# Replacements in a nanobody modeled against MoaD

The nanobody (VHH) studied here covered a patch of the molybdenum cofactor biosynthesis protein MoaD, from an unclassified gammaproteobacterium. This surface combined short helical stretches with adjoining loops and presented aliphatic side chains, exposed backbone and scattered polar groups. Nothing here was measured: every structure and every effect on binding was a computed prediction.

Target sequence: MSTVTVWIPPALRGFVDGAHEMKVEASDVSSALAAVGRDHAGFLNRVLAPDGTLRPLVNIYVDEDNIRELQGLETPLADGRSVAIIPAIAGG

Starting nanobody: EVQLVESGGGVVQPGGSLRLSCVASRITGPILILAWYRQTPGNQRDWLATIFSDGDTYYADSVKGRFTVSRDNAKNTVYLQMNSLRPEDTALYYCRDILTHYWGQGTLVTVSS

Backbone model:
């Protein structure tokens, strides 16, 4: 279990009570998302597709690396890592 | 630690209805995303429906309009209401906790005259 910082993009802040970031205990990306979603009911639906995969217009970076180039949602997290959620929105 | 138990399966005639339940036991937190799947012998498990913690639901085209997923957060239970059942709905039905990857043991639904 590692302490990591989840960075919340402006478009999603309404789902997390306006937070810009959250420190959570998580061992991988999926557990970090679960930690955020535990208290913020609408958050996970904005990030994950119904089959549990990352939505196509959402990217997640661990530090500077896109998890699509790593182990996806199972990408392990070390202490002090940043998990940045970056939605790609094409004009509405 | 999460353990999922499906129930409510049985034998029903075509056109009938069943309600399946998926109960999380030994749970230390709420079910955040739960999906229902089904499997026939020799085939992969097919996704049917998903419900998120905010109550939003999604369905495969094959069951849309006939199946409804719902949740009772106080009981950590998710339901699958199956209406207008057809013989091709005969399968072993599973629930899955998407984020923890746990599967239930399955409950058998048989639709036959």
């Amino acid at each position: 279990m590692s302490t990591v910082t989840v960075w919340i993009p402006p478009a999603l802040r309404g789902f997390v009570d306006g937070a810009h970031e959250m420190k959570v205990e998580a061992s991988d990306v999926s557990s970090a998302l679960a930690a955020v979603g535990r208290d913020h009911a609408g958050f996970l639906n904005r990030v994950l597709a119904p089959d549990g995969t990352l939505r196509p217009l959402v990217n997640i970076y661990v530090d500077e690396d896109n998890i699509r180039e790593l182990q996806g949602l199972e990408t392990p997290l070390a202490d002090g890592r940043s998990v940045a959620i970056i939605p790609a929105i094409a004009g509405g | 630690e999460v353990q999922l138990v499906e129930s409510g399966g049985g034998v029903v005639q075509p056109g009938g209805s069943l309600r399946l339940s998926c109960v999380a036991s030994r749970i230390t937190g709420p079910i955040l995303i739960l999906a229902w799947y089904r499997q026939t012998p020799g085939n992969q498990r097919d996704w049917l429906a998903t419900i998120f913690s905010d109550g939003d639901t999604y369905y495969a085209d094959s069951v849309k309009g006939r199946f409804t997923v719902s949740r009772d957060n106080a009981k950590n239970t998710v339901y699958l209401q199956m209406n207008s059942l057809r013989p091709e709905d005969t399968a072993l039905y599973y629930c899955r906790d998407i984020l923890t990857h746990y599967w239930g043991q399955g409950t058998l639904v048989t639709v036959s005259s």

Residues were numbered sequentially along each chain, without an antibody numbering scheme. In the starting model, the binder's CDR1 lay against target Ala34, Arg38 and Leu44, while CDR2 followed the surface from Ala41 through Asn45 to Pro50. CDR3 reached target Ala34, Leu44 and Gly52, and framework Trp47 rested on target Pro50. Each design was built on, and compared with, the best sequence up to that point, termed the incumbent. All replacements were in the binder.

## Design 1: P30R

Binder Pro30, in CDR1, made no persistent contact with the target. The P30R variant was predicted to lose affinity, and it could not be placed reliably on MoaD. No lost contact explained this, although proline may have held the loop in a useful shape.

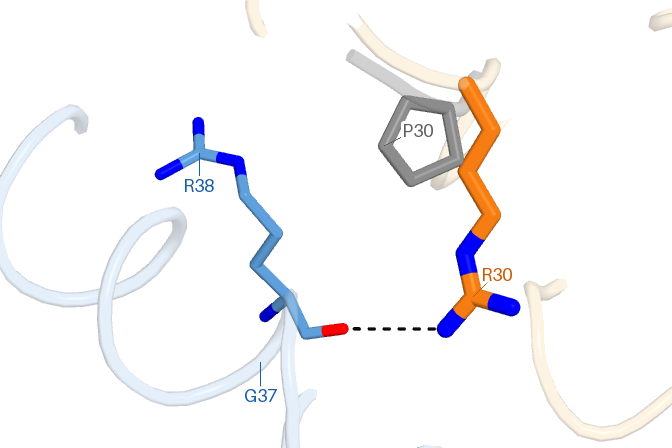
P30R near target Gly37 and Arg38, with the old side chain in gray, the new one in orange and target residues in blue. Here and below, any dashes link polar atoms that lie close in one sampled model; the description keeps to bonds found in a majority of the models.

## Design 2: F52L/D54R

In CDR2, Phe52 lay against target Leu44, Asn45 and Pro50, and Asp54 against target Ala41 and Gly42. When F52L/D54R was modeled, the complex was strongly destabilized, and its geometry became uncertain. Removing an aromatic ring and reversing a nearby charge could each have been responsible.

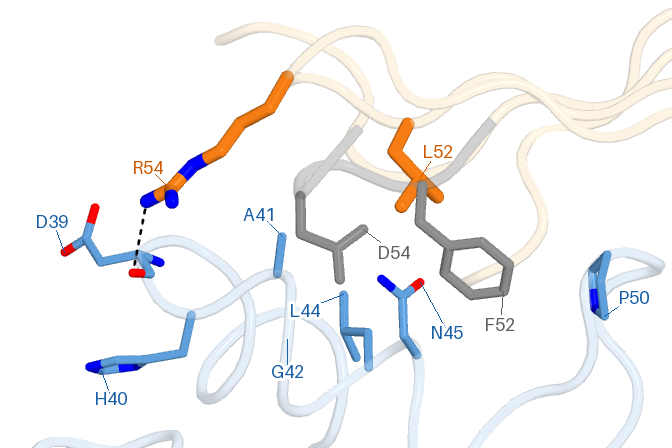
F52L/D54R beside target Ala41, Gly42, Leu44, Asn45 and Pro50.

## Design 3: S53M/Y58Q

Ser53 of CDR2 hydrogen-bonded to the backbone of target Ala41. Tyr58, in the same loop, hydrogen-bonded to target Asn45 and leaned on both that residue and Pro50. Following S53M/Y58Q, the target was expected to be bound less well than by the incumbent.

Met53 touched target Arg38 and Ala41, whereas Gln58 retained only the contact with Pro50. The added nonpolar contact apparently did not offset the lost hydrogen bonds and ring, though the cost could not be assigned to either replacement.

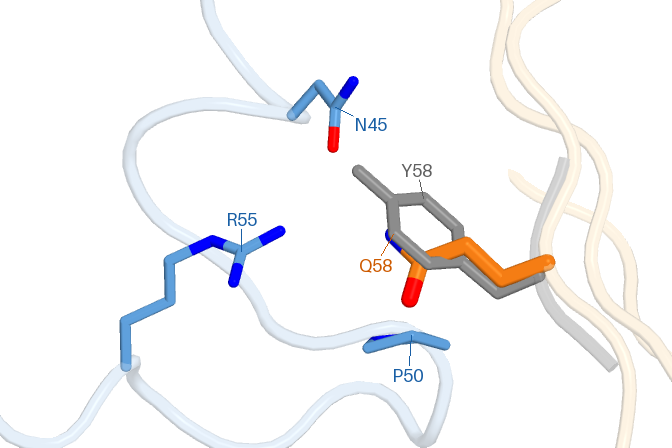
Y58Q with target Asn45, Pro50 and Arg55.

## Design 4: F52S

The ring of binder Phe52 spanned target Leu44, Asn45 and Pro50. The F52S variant had lower predicted affinity, and no dependable binding mode emerged. A small polar side chain probably left this largely nonpolar surface uncovered.

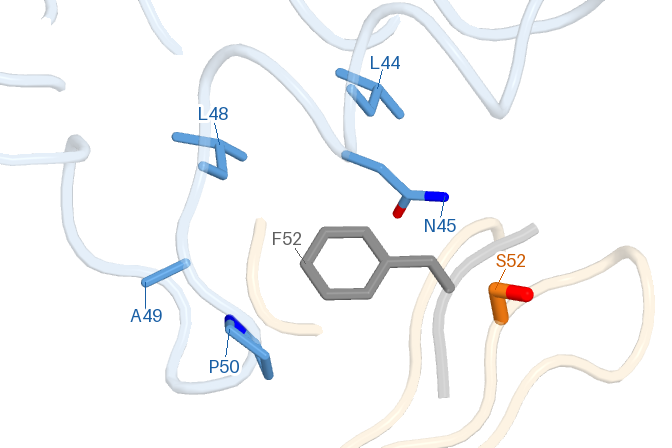
F52S facing target Leu44, Asn45, Leu48 and Pro50.

## Design 5: D56N/Y58R

Asp56 and Tyr58 of CDR2 both hydrogen-bonded to target Asn45, and the tyrosine also covered target Pro50. Modeling D56N/Y58R gave a much less stable complex with no well-defined arrangement. Asparagine and arginine can form hydrogen bonds, but together they may have lacked the geometry of the original pair around the target's amide.

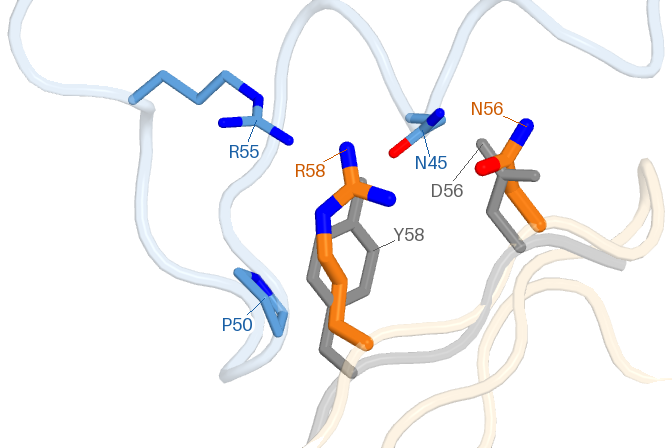
D56N/Y58R near target Asn45, Pro50 and Arg55.

## Design 6: L32I/Y58Q

Leu32 of CDR1 contacted target Ala34, Arg38 and Leu44, while Tyr58 engaged target Asn45 and Pro50. After L32I/Y58Q, predicted binding was far weaker than the incumbent's, and the binder's position was unresolved. Isoleucine branches closer to the backbone than leucine and may have fitted poorly, compounding the loss of the tyrosine.

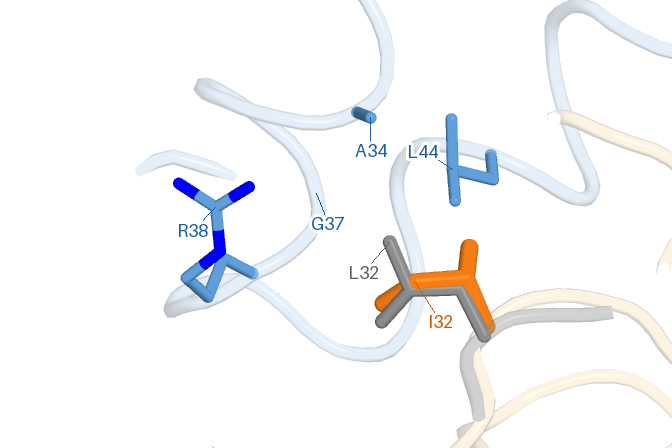
L32I, laid onto the incumbent's pose, with target Ala34, Gly37, Arg38 and Leu44.

## Design 7: P30W/L32V

Both positions lay in CDR1, where Pro30 had no lasting target contact and Leu32 met target Ala34, Arg38 and Leu44. The P30W/L32V variant lost much of its predicted affinity and did not settle convincingly on the target. The shorter reach of valine and the loss of proline's backbone restraint were both plausible causes.

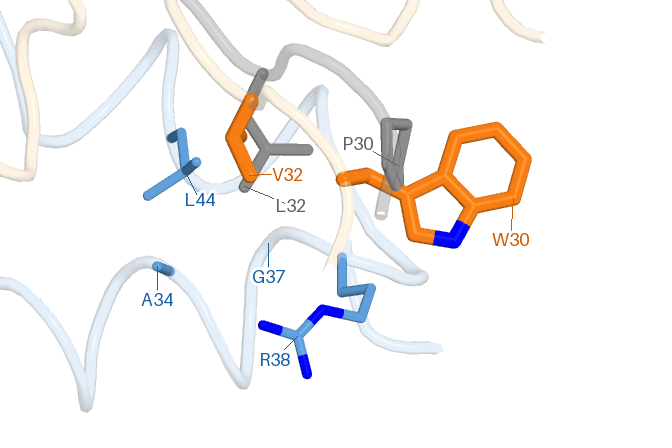
P30W/L32V beside target Ala34, Gly37, Arg38 and Leu44.

## Design 8: S53A

Binder Ser53 formed a hydrogen bond to the backbone of target Ala41. When S53A was modeled, the stability of the complex was essentially unaffected. Ala53 only grazed the target's alanine, suggesting that the serine's bond had offered little net benefit. The starting sequence remained the incumbent.

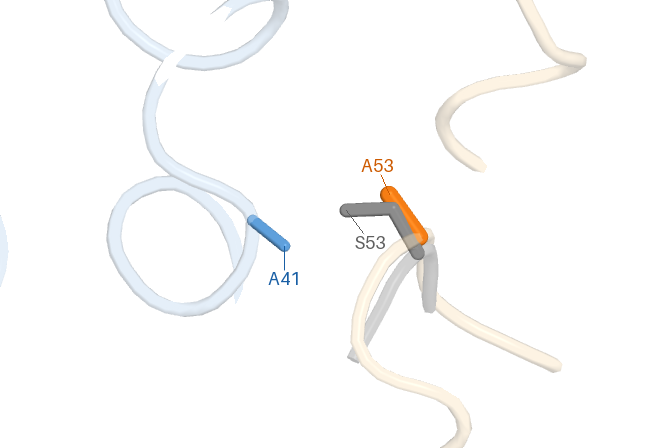
S53A next to target Ala41.

## Design 9: H101R

His101 of CDR3 made only glancing contact with target Glu74. Following H101R, the target was predicted to be bound better than by the incumbent, and the replacement was carried forward.

Arg101 lay along target Glu74, formed salt bridges with it and with target Asp28, and hydrogen-bonded to target Ser30. Being longer than histidine and dependably positive, arginine probably suited this acidic edge of the site better.

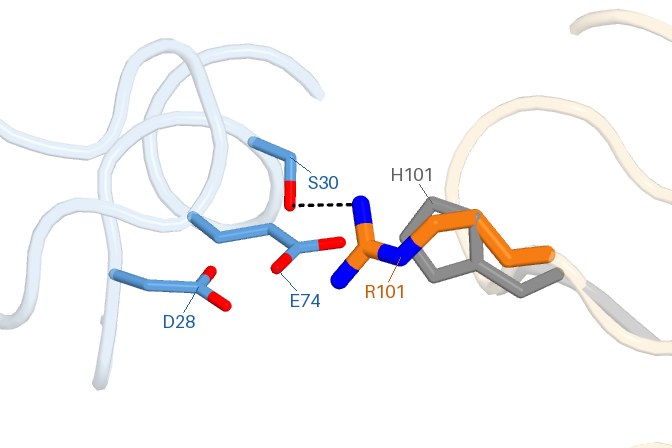
H101R with target Asp28, Ser30 and Glu74.

## Design 10: T28K/I33N

In CDR1 of the new incumbent, Thr28 brushed target Arg38, and Ile33 rested on target Leu44 and Leu48. The T28K/I33N variant gained predicted affinity, and both replacements were retained.

Lys28 had no consistent target contact, and Asn33 kept only Leu44. Elsewhere, framework Tyr37 gained a hydrogen bond to the backbone of target Asp51, Trp47 came against the same residue, and binder Asp54 gained a hydrogen bond to target Asn45. Binder Leu32 meanwhile left target Ala34 and Leu44. This pattern suggested that the nanobody had reseated, engaging the target loop more closely. Neither replacement could be credited individually.

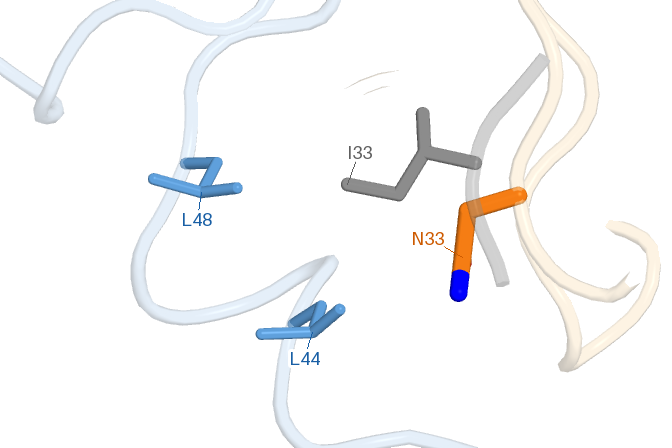
I33N beside target Leu44 and Leu48.

## Design 11: D54F

Binder Asp54 now contacted target Ala41, Gly42 and Asn45, with a hydrogen bond to the last. With D54F, the modeled complex was greatly destabilized and had no trustworthy orientation. Phenylalanine could not supply the side-chain hydrogen bond and was probably too bulky so near the target's backbone.

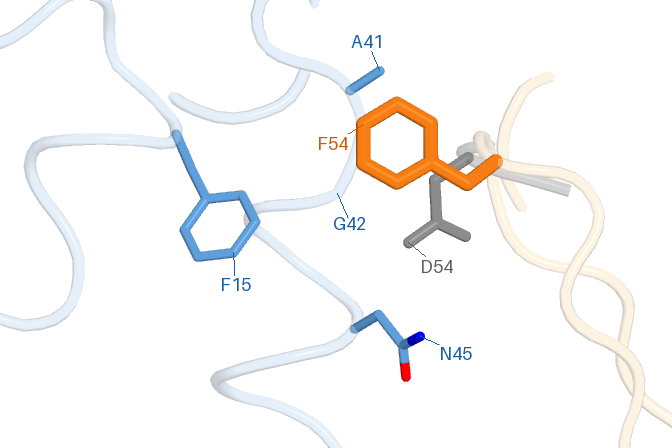
D54F with target Phe15, Ala41, Gly42 and Asn45.

## Design 12: T50K/S53V

Thr50 of CDR2 sat on target Pro50 and hydrogen-bonded to its backbone, while Ser53 by now only skimmed target Ala41. Following T50K/S53V, the target was expected to be bound far less well than by the incumbent, and no clear placement was obtained. A long, charged lysine seemed ill suited to the threonine's close approach, but valine may also have contributed.

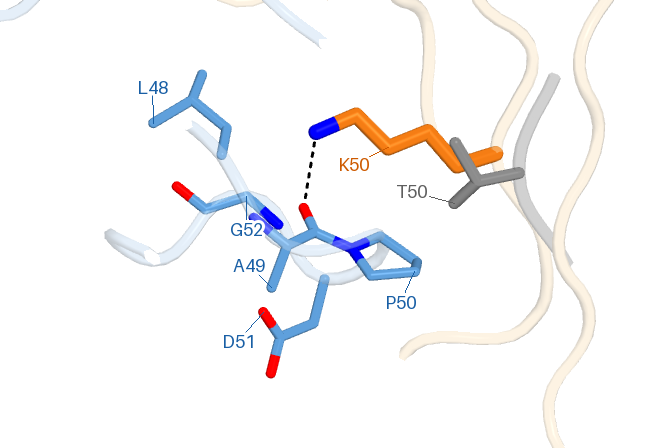
T50K against the target loop from Leu48 to Gly52, including Pro50.

## Design 13: S53A

Binder Ser53 had only marginal contact with target Ala41 in this incumbent, which carried T28K/I33N/H101R. The S53A variant showed higher predicted affinity and became the incumbent.

Ala53 nestled against target Ala41, and the neighboring binder Asp54 now made a backbone-to-backbone hydrogen bond with that residue. The same replacement had been neutral in design 8, where it cost a hydrogen bond. Here that bond was already absent, so a methyl group presumably improved the fit with little to give up.

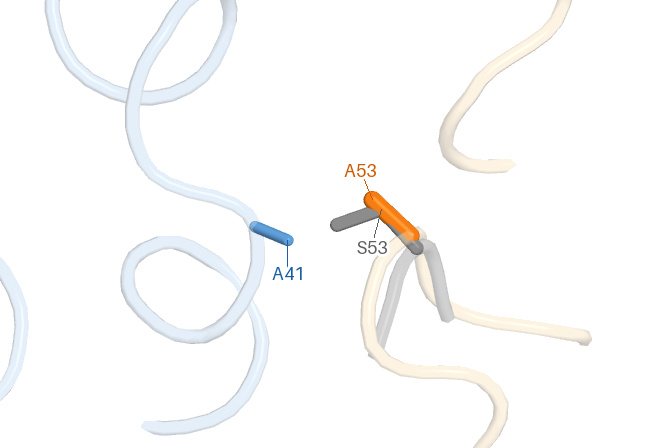
S53A beside target Ala41.

## Design 14: F52L

Binder Phe52 still covered target Leu44, Asn45 and Pro50. When F52L was modeled alone, the complex was severely destabilized and could not be positioned with confidence. Since leucine and serine had both lowered predicted binding, the site appeared to need the broad, flat ring, and hydrophobicity alone was insufficient.

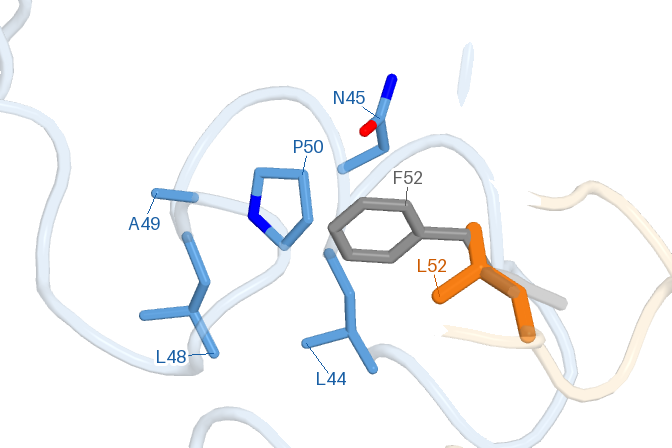
F52L facing target Leu44, Asn45, Leu48 and Pro50.

## Design 15: D54S

Binder Asp54 bonded through its backbone to target Ala41, touched Gly42 and hydrogen-bonded to Asn45. Following D54S, predicted binding was weaker than the incumbent's.

Ser54 made only faint contact with these residues, and the hydrogen bonds were gone. Taken with D54F, this suggested that the position needed a compact hydrogen-bond acceptor with more reach than serine.

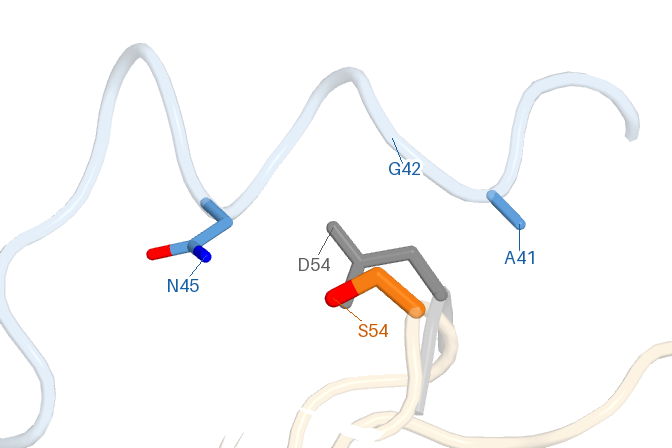
D54S near target Ala41, Gly42 and Asn45.

## Design 16: Y58D/L99F

Binder Tyr58 engaged target Asn45 and Pro50, and Leu99 of CDR3 sat among target Ser30, Leu33, Ala34, Leu44 and Leu48. The Y58D/L99F variant suffered a large loss of predicted affinity, leaving its binding mode undetermined. Aspartate lacked the tyrosine's reach and ring, and phenylalanine may have overfilled the leucine's recess. Their effects were not separated.

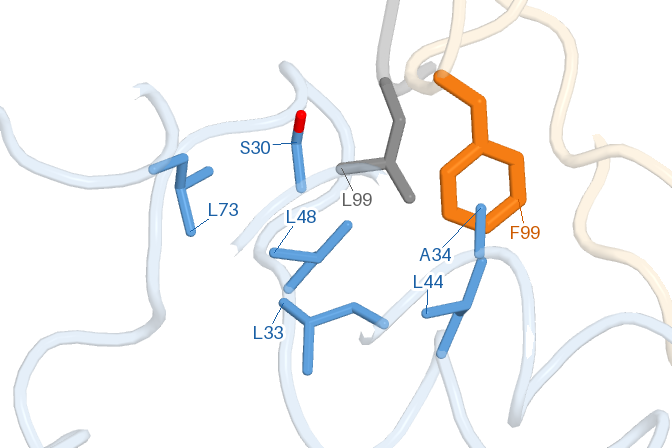
L99F, laid onto the incumbent's pose, among target Ser30, Leu33, Ala34, Leu44, Leu48 and Leu73.

## Design 17: F52L/L99Y

Binder Phe52 and Leu99 both touched target Leu44, with the former extending to Asn45 and Pro50 and the latter to Ser30, Leu33, Ala34 and Leu48. When F52L/L99Y was modeled, the complex was heavily destabilized and again poorly defined. F52L alone had done likewise, so the result revealed little about tyrosine at position 99, beyond its failure to compensate.

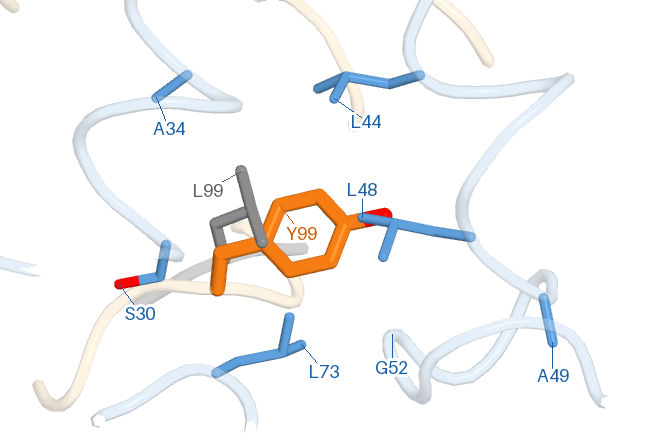
L99Y, laid onto the incumbent's pose, near target Ser30, Ala34, Leu44, Leu48 and Leu73.

## The resulting nanobody

Design 13 was the best overall. It carried T28K/I33N/S53A/H101R, was predicted to bind far better than the starting nanobody, and had a confidently modeled interface.

Final sequence: EVQLVESGGGVVQPGGSLRLSCVASRIKGPILNLAWYRQTPGNQRDWLATIFADGDTYYADSVKGRFTVSRDNAKNTVYLQMNSLRPEDTALYYCRDILTRYWGQGTLVTVSS

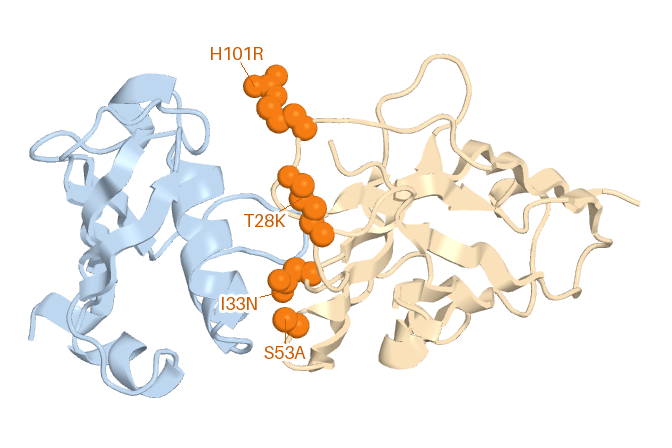
The final complex, with the target in pale blue, the binder in pale orange and side chains differing from the start as orange spheres.

## What the predictions favored at this site

The modeled interface centered on target Leu44, Asn45 and Pro50. The predictions favored an aromatic ring across these residues, supplied by binder Phe52, and hydrogen-bond partners around Asn45, supplied by binder Asp54, Asp56 and Tyr58. Of these, positions 52 and 54 had the most direct support, having been replaced singly.

At the margins, the models favored a small nonpolar residue at binder position 53, against target Ala41, provided that serine's hydrogen bond was already gone. They also favored a long cation at position 101, whose salt bridge to target Glu74 persisted in the final complex. Binder Tyr37, Trp47, Thr50 and Ile98 held the target loop around Pro50 and Asp51, and Leu99 occupied the mostly aliphatic recess beside target Leu44 and Leu48. In CDR1, Lys28 and Asn33 were favored as a pair.

The predictions argued against removing the ring at binder position 52, substituting a bulky or shorter side chain for Asp54, or exchanging Pro30 for arginine. Every design that altered binder Leu32, Thr50, Asp56, Tyr58 or Leu99 also fared worse. Those replacements always came in pairs, however, so the predictions favored keeping these residues without showing that each was essential.